The target was a chagasin domain-containing protein (proteinase inhibitor family I42) from Pseudonocardiaceae. Its site consisted mostly of loops and short helical segments, bearing aromatic, small polar and charged side chains.

Target sequence: MFVQLAQSDAGAATELRVGDTVELRLPETPTTGYRWRWRLPEGVRLVADEHIAPFSAEEDHPQGGREASGAGPPGMGGVRRLALEITGAGRHLLEADLARPWEGEPRRSLSFVLTTVRDYAK

Starting minibinder, 91 residues: SYAAALAALNRMQAGFRNTQRLLRQAIRKRKRAKRAYKNGPGSQRPDLAMIIKVEEIHMQEARDFLAELKGLIAKQKVRVAEERKRDPDAQ

A model of the two together, with the target as the first chain:
Amino acid sequence: MFVQLAQSDAGAATELRVGDTVELRLPETPTTGYRWRWRLPEGVRLVADEHIAPFSAEEDHPQGGREASGAGPPGMGGVRRLALEITGAGRHLLEADLARPWEGEPRRSLSFVLTTVRDYAK
Amino acid sequence: SYAAALAALNRMQAGFRNTQRLLRQAIRKRKRAKRAYKNGPGSQRPDLAMIIKVEEIHMQEARDFLAELKGLIAKQKVRVAEERKRDPDAQ
């Protein structure tokens, strides 16, 4: 199953099953030096970690596919996309810090509680 | 410590180079969008105008950050030099 998370899901638990794919999209403005730094828990496998620039005309897929309204970026800097495959049952904490690489204190911190059950599929 | 100060300096310098790259990229994107605005169909002009405005903001952000980084790097170089004096292995 595919599960999408946003900044509004921070601080809340999300129920998942082993084999689910989780996607997190967070606003990111690399031109200011602030990048999201992840702390990935056990029970996940990294699938993708990329910055998607706003208005990427040359990277648009050939057939529009603008079916999903609200695809417009909320800010000017683009979106950091993290995709994970859920590989282990348990309660896992995914942490995200928005910081410049040389600064010890993050400008913003978010935590996502992933509650993964295993025996759903028998 | 000297090692920690040097690592922070290296990260700042890498950030400076990356931000220069991002600035050049925004300049190119804005120029391309302006050319397409001038030469292309009128139906694309509202979208292209938005792209131009966004890239202008990115250019200003990058310029401001580069100016800030210059100051941070200068200060960090002083700190590295001070930490070197205190570290017997660095001498």

The binder met this site through its first and second helices. Each design was compared with the parent sequence, meaning the best one up to that point. All structures and effects on binding came from calculation, not experiment.

The first design combined H58T and E61S in helix 2. His58 had rested against target Pro54 and Met76 and hydrogen-bonded to the Met76 backbone, while Glu61 had hydrogen-bonded to target Thr31 and touched Thr32. Predicted binding was reduced. No reliable complex emerged, possibly because the shorter side chains could not reach these partners.

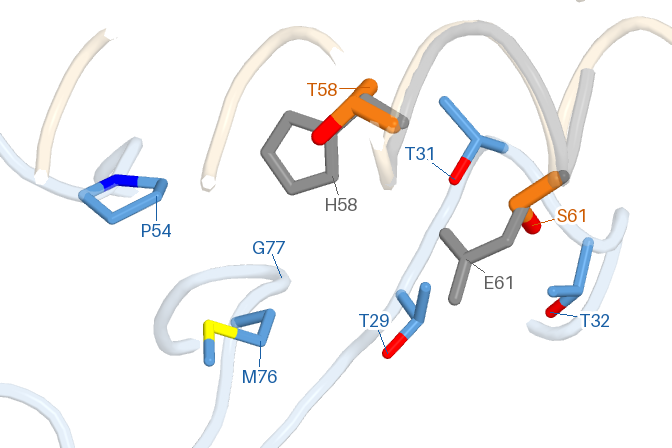
H58T and E61S laid onto the parent pose near target Thr31, Thr32, Pro54 and Met76, with old side chains gray, new ones orange and target residues blue. Each close-up shows one of several predicted models, with close polar atoms joined by dashes; the text counts only contacts that most of the models share.

M12L changed a helix 1 contact with target Trp102, and E61H replaced the hydrogen-bond partner of target Thr31. This design scored below the parent sequence. Its placement was uncertain, although a branched leucine and a rigid histidine ring may have fitted less readily than the flexible originals.

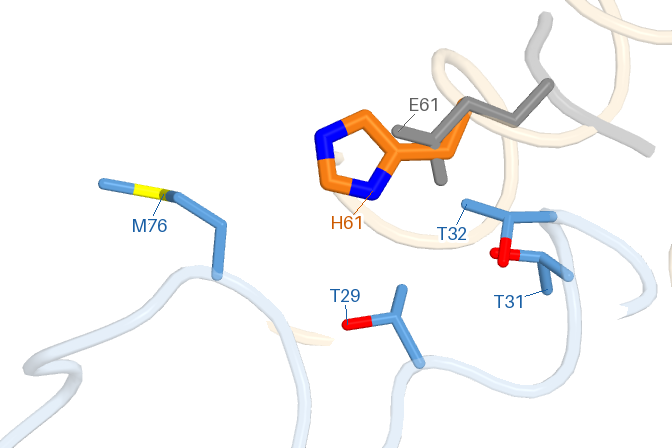
E61H beside target Thr29, Thr31, Thr32 and Met76.

F65Y and E68M lay further along helix 2, where Phe65 had contacted target Thr32, Gly33, Arg100 and Trp102, and Glu68 had formed a salt bridge with Arg100. Predicted affinity fell, and the binder could not be placed with confidence. Either the added hydroxyl or the lost charge could have been responsible.

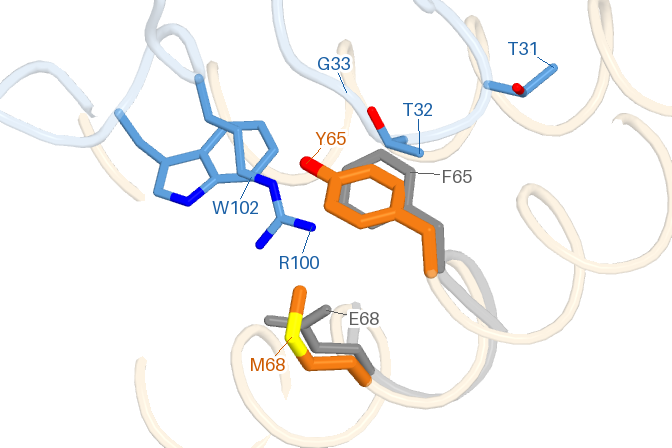
F65Y and E68M overlaid on the parent pose near target Thr32, Gly33, Arg100 and Trp102.

H58K and E61T replaced the residues hydrogen-bonded to the target's Met76 backbone and Thr31. The pair was predicted to diminish binding. No dependable pose was obtained, but lysine and threonine plausibly lacked the geometry for those bonds.

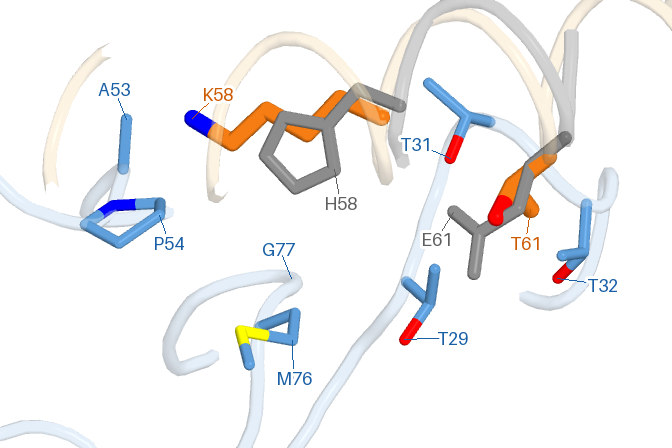
H58K and E61T on the parent pose, with target Thr31, Thr32, Pro54 and Met76.

E68Y alone exchanged the glutamate paired with target Arg100 for a neutral aromatic residue. The design was inferior by the score. Although its pose was unresolved, the result suggested that a ring could not substitute for the charge pair.

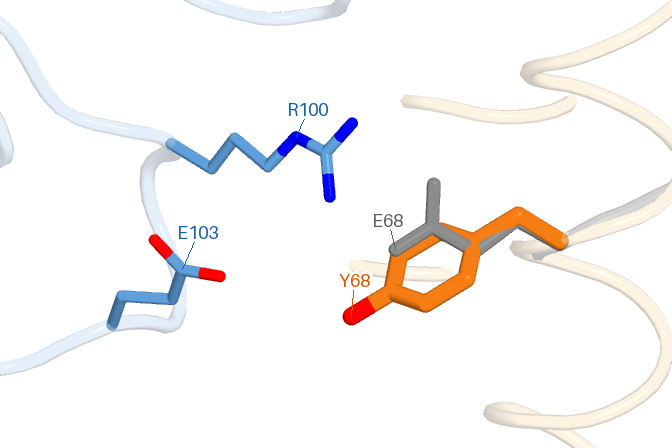
E68Y on the parent pose near target Arg100 and Glu103.

R11A shortened a helix 1 residue lying against target Pro101 and Trp102, while A62I enlarged a helix 2 residue facing target Thr31. Predicted binding was reduced, with no trustworthy model of the complex. Lost packing and crowding were both possible causes.

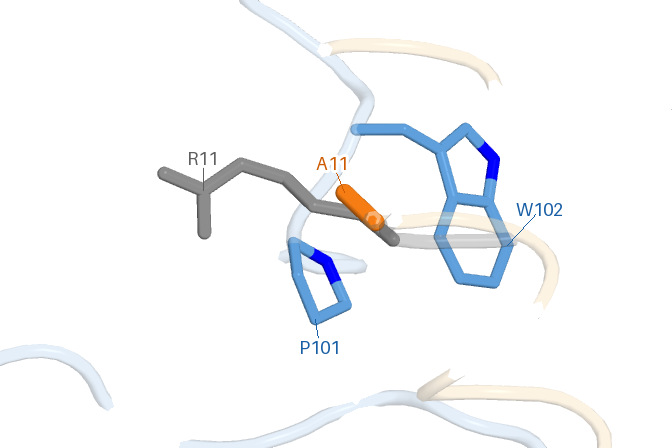
R11A overlaid on the parent pose beside target Pro101 and Trp102.

V54R was tested with E68S. In helix 2, Val54 had sat against target Phe55 and Met76, and Glu68 had paired with target Arg100. The design scored below the parent sequence and had no well-defined pose. Adding charge to a hydrophobic patch and removing it from a salt bridge may each have been costly.

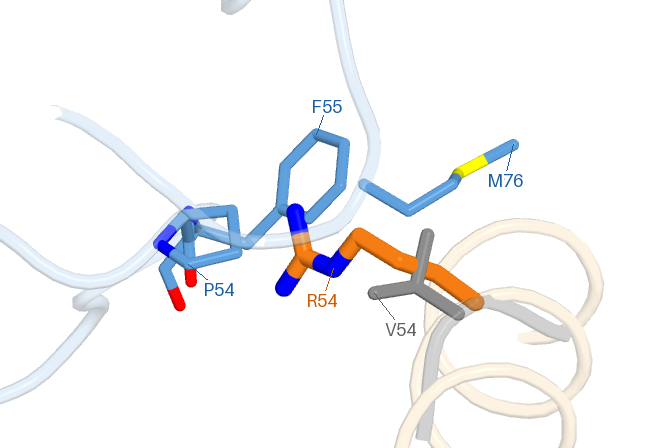
V54R on the parent pose near target Pro54, Phe55 and Met76.

I51V trimmed a helix 2 contact with target Phe55, and E68F removed the acid facing target Arg100. Predicted affinity fell. The binding mode was uncertain, but the earlier E68Y result suggested that the change at position 68 could have sufficed.

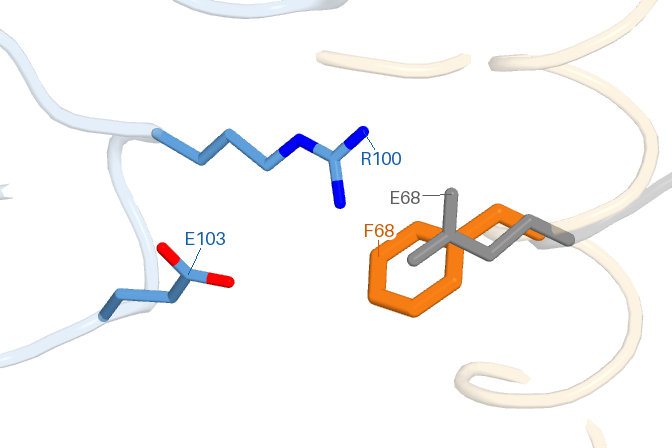
E68F laid onto the parent pose beside target Arg100 and Glu103.

N18E placed an acid in helix 1, where Asn18 had made no consistent target contact. This single mutation was predicted to boost binding greatly. Glu18 formed a salt bridge with Arg35 on a target strand, which probably gave helix 1 an additional anchor. The design became the parent sequence.

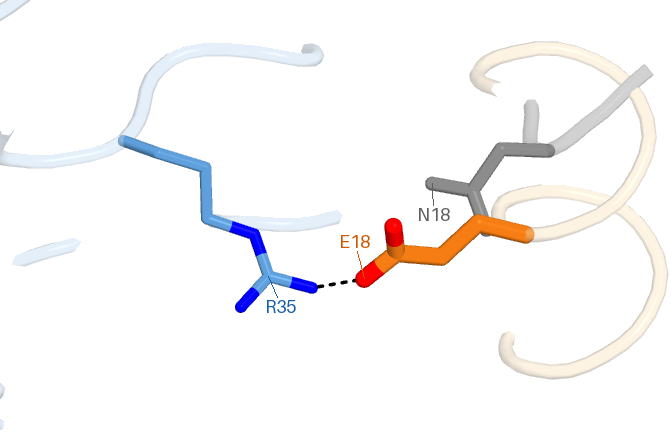
N18E opposite target Arg35.

E68Q kept the size of the residue paired with target Arg100 but removed its charge. Predicted affinity fell sharply. Gln68 only grazed Arg100, implying that the negative charge mattered more than shape at this position.

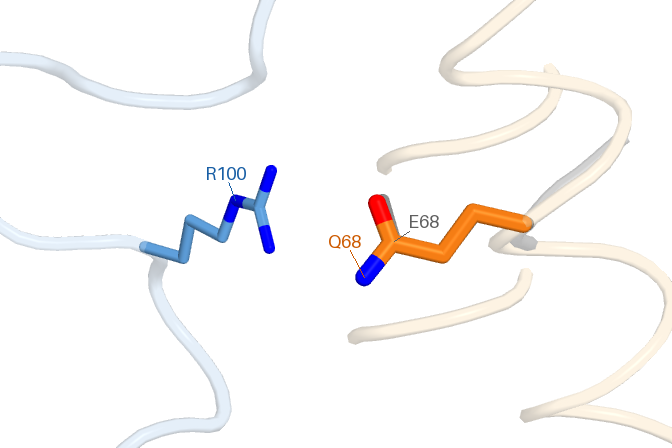
E68Q beside target Arg100.

D47L and L69F both lay in helix 2, where Asp47 had lacked a stable target partner and Leu69 had touched target Trp102. The design scored far below the parent sequence and could not be reliably positioned. Phenylalanine may have crowded the tryptophan, although its effect was not separated from that of D47L.

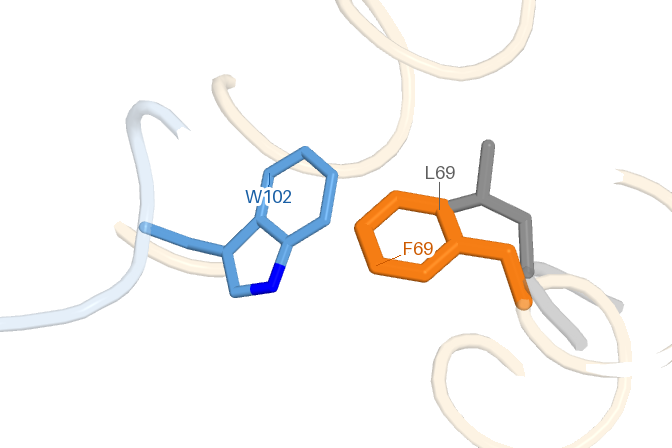
L69F on the parent pose next to target Trp102.

In helix 1, M12A shortened the methionine resting on target Trp102, and Q25R replaced a glutamine that had just brushed target Asp60. Predicted binding was greatly reduced. No credible pose resulted, so lost hydrophobic cover on Trp102 remained a tentative explanation.

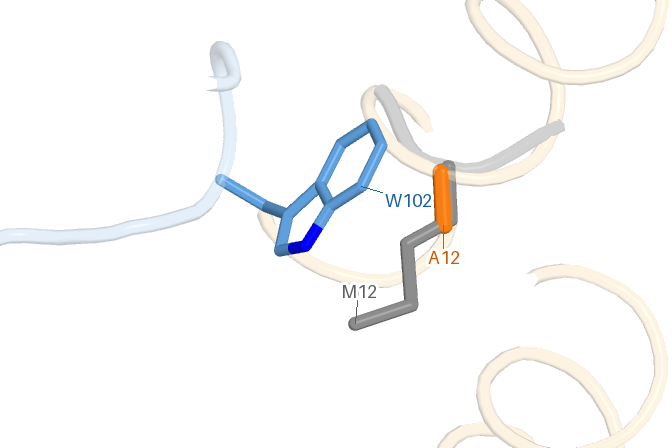
M12A overlaid on the parent pose near target Trp102.

D47R reversed the charge of a residue without a lasting target contact, and E61Q neutralized the glutamate at target Thr31 and Thr32. The design was superior by the score. Arg47 reached target Glu58, while Gln61 kept the Thr31 hydrogen bond and lay against both threonines. Charge complementarity may have helped, as may an amide that preserved glutamate's reach, unlike serine, threonine or histidine. Neither mutation was tested alone, and both entered the parent sequence.

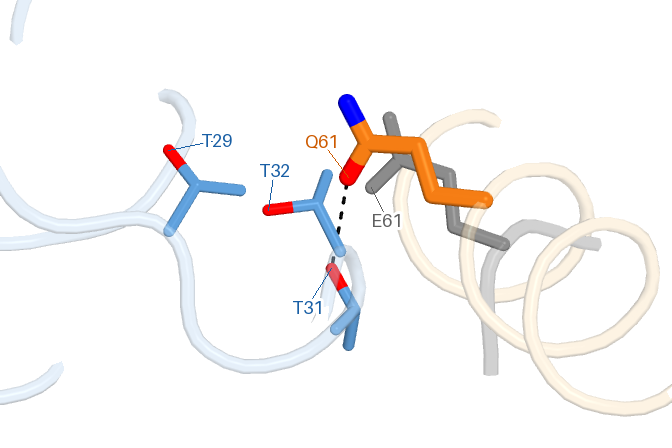
E61Q with target Thr29, Thr31 and Thr32.

T19P and A62L flanked target Thr31, which Thr19 in helix 1 had touched lightly and Ala62 more fully. Predicted affinity fell steeply. Leu62 still met Thr31, but Pro19 had no persistent contact and the binder shifted. His58 gained contact with Thr31, while Leu22 left it and Arg47 left target Glu58. Proline may have distorted the helix, or leucine may have needed too much room.

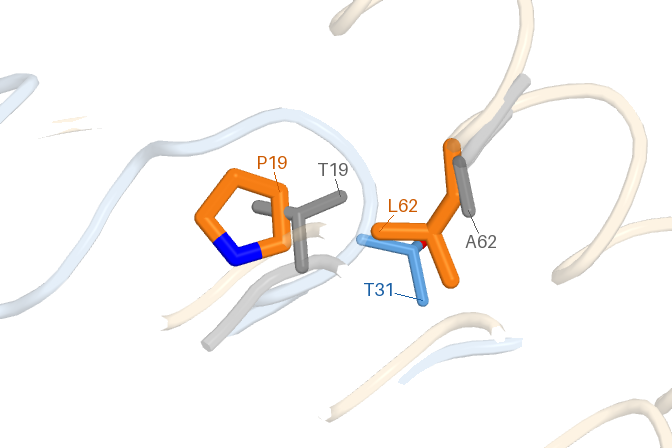
A62L and T19P around target Thr31.

Q44K changed a helix 2 residue with no regular target contact, and F65M replaced the ring lying against target Thr32, Gly33, Arg100 and Trp102. Predicted binding was essentially unchanged, and the parent sequence was retained. Lys44 found no partner, and Met65 traded Arg100 for target Thr31. The binder's Arg47 and Leu72 lost contact with target Glu58 and Trp102, respectively, and Glu68 approached the target's like-charged Glu103. Position 65 apparently did not require an aromatic ring.

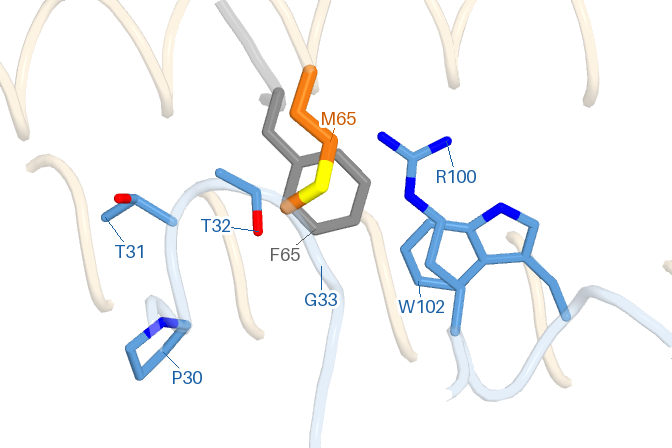
F65M among target Thr31, Thr32, Gly33, Arg100 and Trp102.

E18D shortened the helix 1 acid, which in this parent sequence made only marginal contact with target Arg35. The design scored about level and was not carried forward. Asp18 formed a salt bridge with Arg35, while Arg47 parted from target Glu58 and Leu72 from target Trp102. Either acid seemed able to serve here.

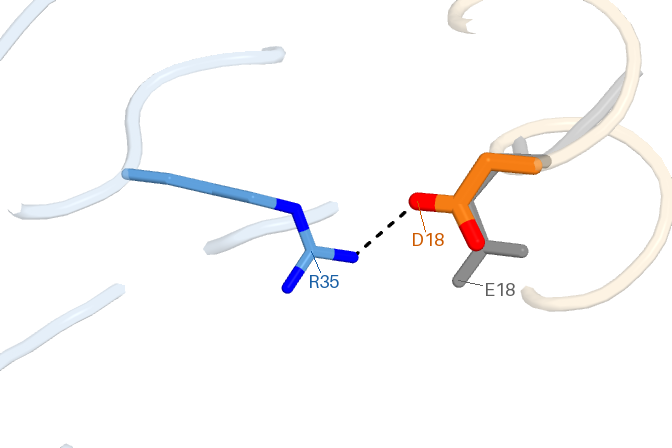
E18D opposite target Arg35.

R11Y replaced the arginine on target Pro101 and Trp102, and F65L replaced the phenylalanine on target Thr32, Gly33, Arg100 and Trp102. Predicted affinity rose, and both mutations joined the parent sequence. Tyr11 kept the arginine's partners, while Leu65 retained Thr32 and Trp102. Elsewhere, His58 met target Thr31, Glu68 neared target Glu103, and Leu72 left Trp102. A tyrosine ring may have suited the proline and tryptophan surfaces, and leucine favors helices, but the two contributions could not be separated.

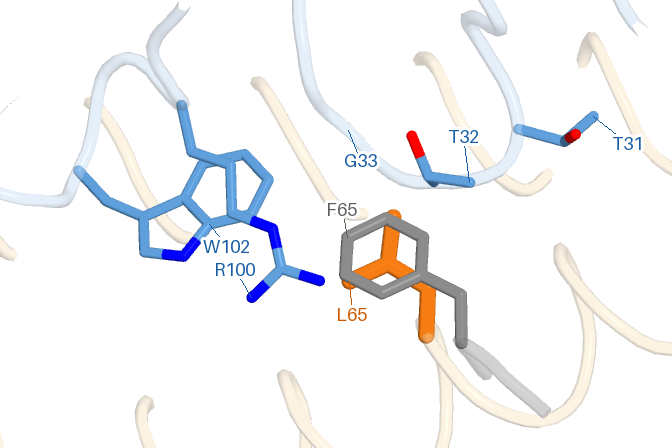
F65L among target Thr31, Thr32, Gly33, Arg100 and Trp102.

A8G and G15Q altered helix 1, where Ala8 had made no sustained target contact and Gly15 had skimmed target Trp102. The design was inferior by the score. Gln15 and Leu72 now lay against Trp102, but Tyr11 and Met12 no longer did, and Leu65 lost target Thr32. Glutamine may have displaced better partners of the tryptophan, or Gly8 may have loosened the helix.

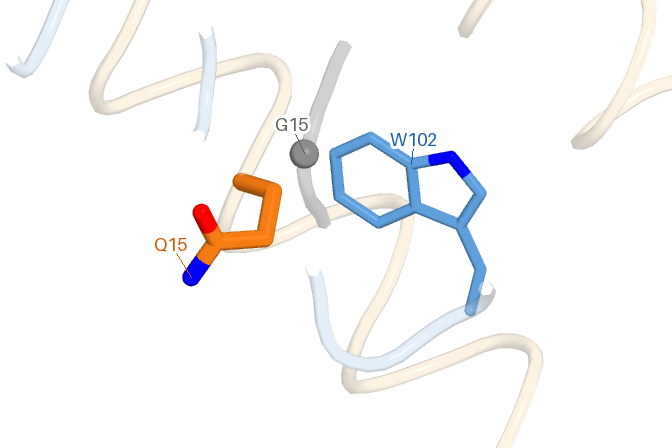
G15Q next to target Trp102.

I51Y enlarged the residue against target Phe55, and A62E put an acid in place of the alanine against target Thr31. Together they were predicted to diminish binding severely. The complex was too uncertain to show why, although excess bulk at either position, or a buried charge at 62, was plausible.

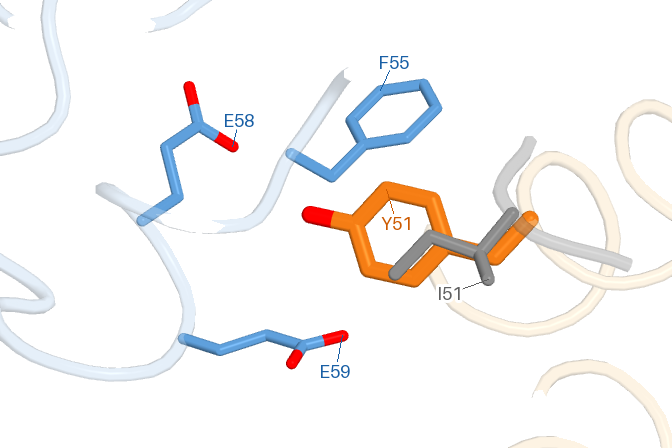
I51Y laid onto the parent pose near target Phe55, Glu58 and Glu59.

The best design overall carried R11Y, N18E, D47R, E61Q and F65L. It scored far above the starting design, and its interface was predicted with confidence.

Final sequence: SYAAALAALNYMQAGFRETQRLLRQAIRKRKRAKRAYKNGPGSQRPRLAMIIKVEEIHMQQARDLLAELKGLIAKQKVRVAEERKRDPDAQ

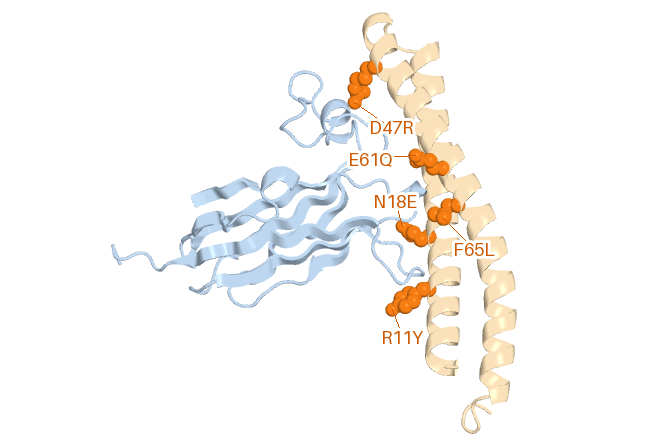
The final complex, with the target pale blue, the binder pale orange and the side chains that differed from the start shown as orange spheres.

The predictions favored a binder that covered the target's hydrophobic patches and matched the charges around them. The clearest evidence, from single mutations, supported an acid at binder position 18 for target Arg35 and glutamate at 68 for target Arg100. In the final model, the binder's Tyr11, Met12, Leu65 and Leu69 surrounded target Trp102, while its Met50, Ile51, Val54 and Ile57 covered target Phe55 and Met76. Between these patches, His58 and Gln61 supplied hydrogen bonds to the target's Met76 backbone and Thr31, and the small Ala62 fitted against Thr31. Arg47 added a salt bridge to target Glu58.

The predictions most clearly disfavored removing the charge at binder position 68. With less certainty, because the mutations came in pairs, they also argued against larger residues at 15, 62 or 69, replacement of Met12, Ile51 or His58, short side chains or histidine at 61, a positive charge at 54, and proline within helix 1.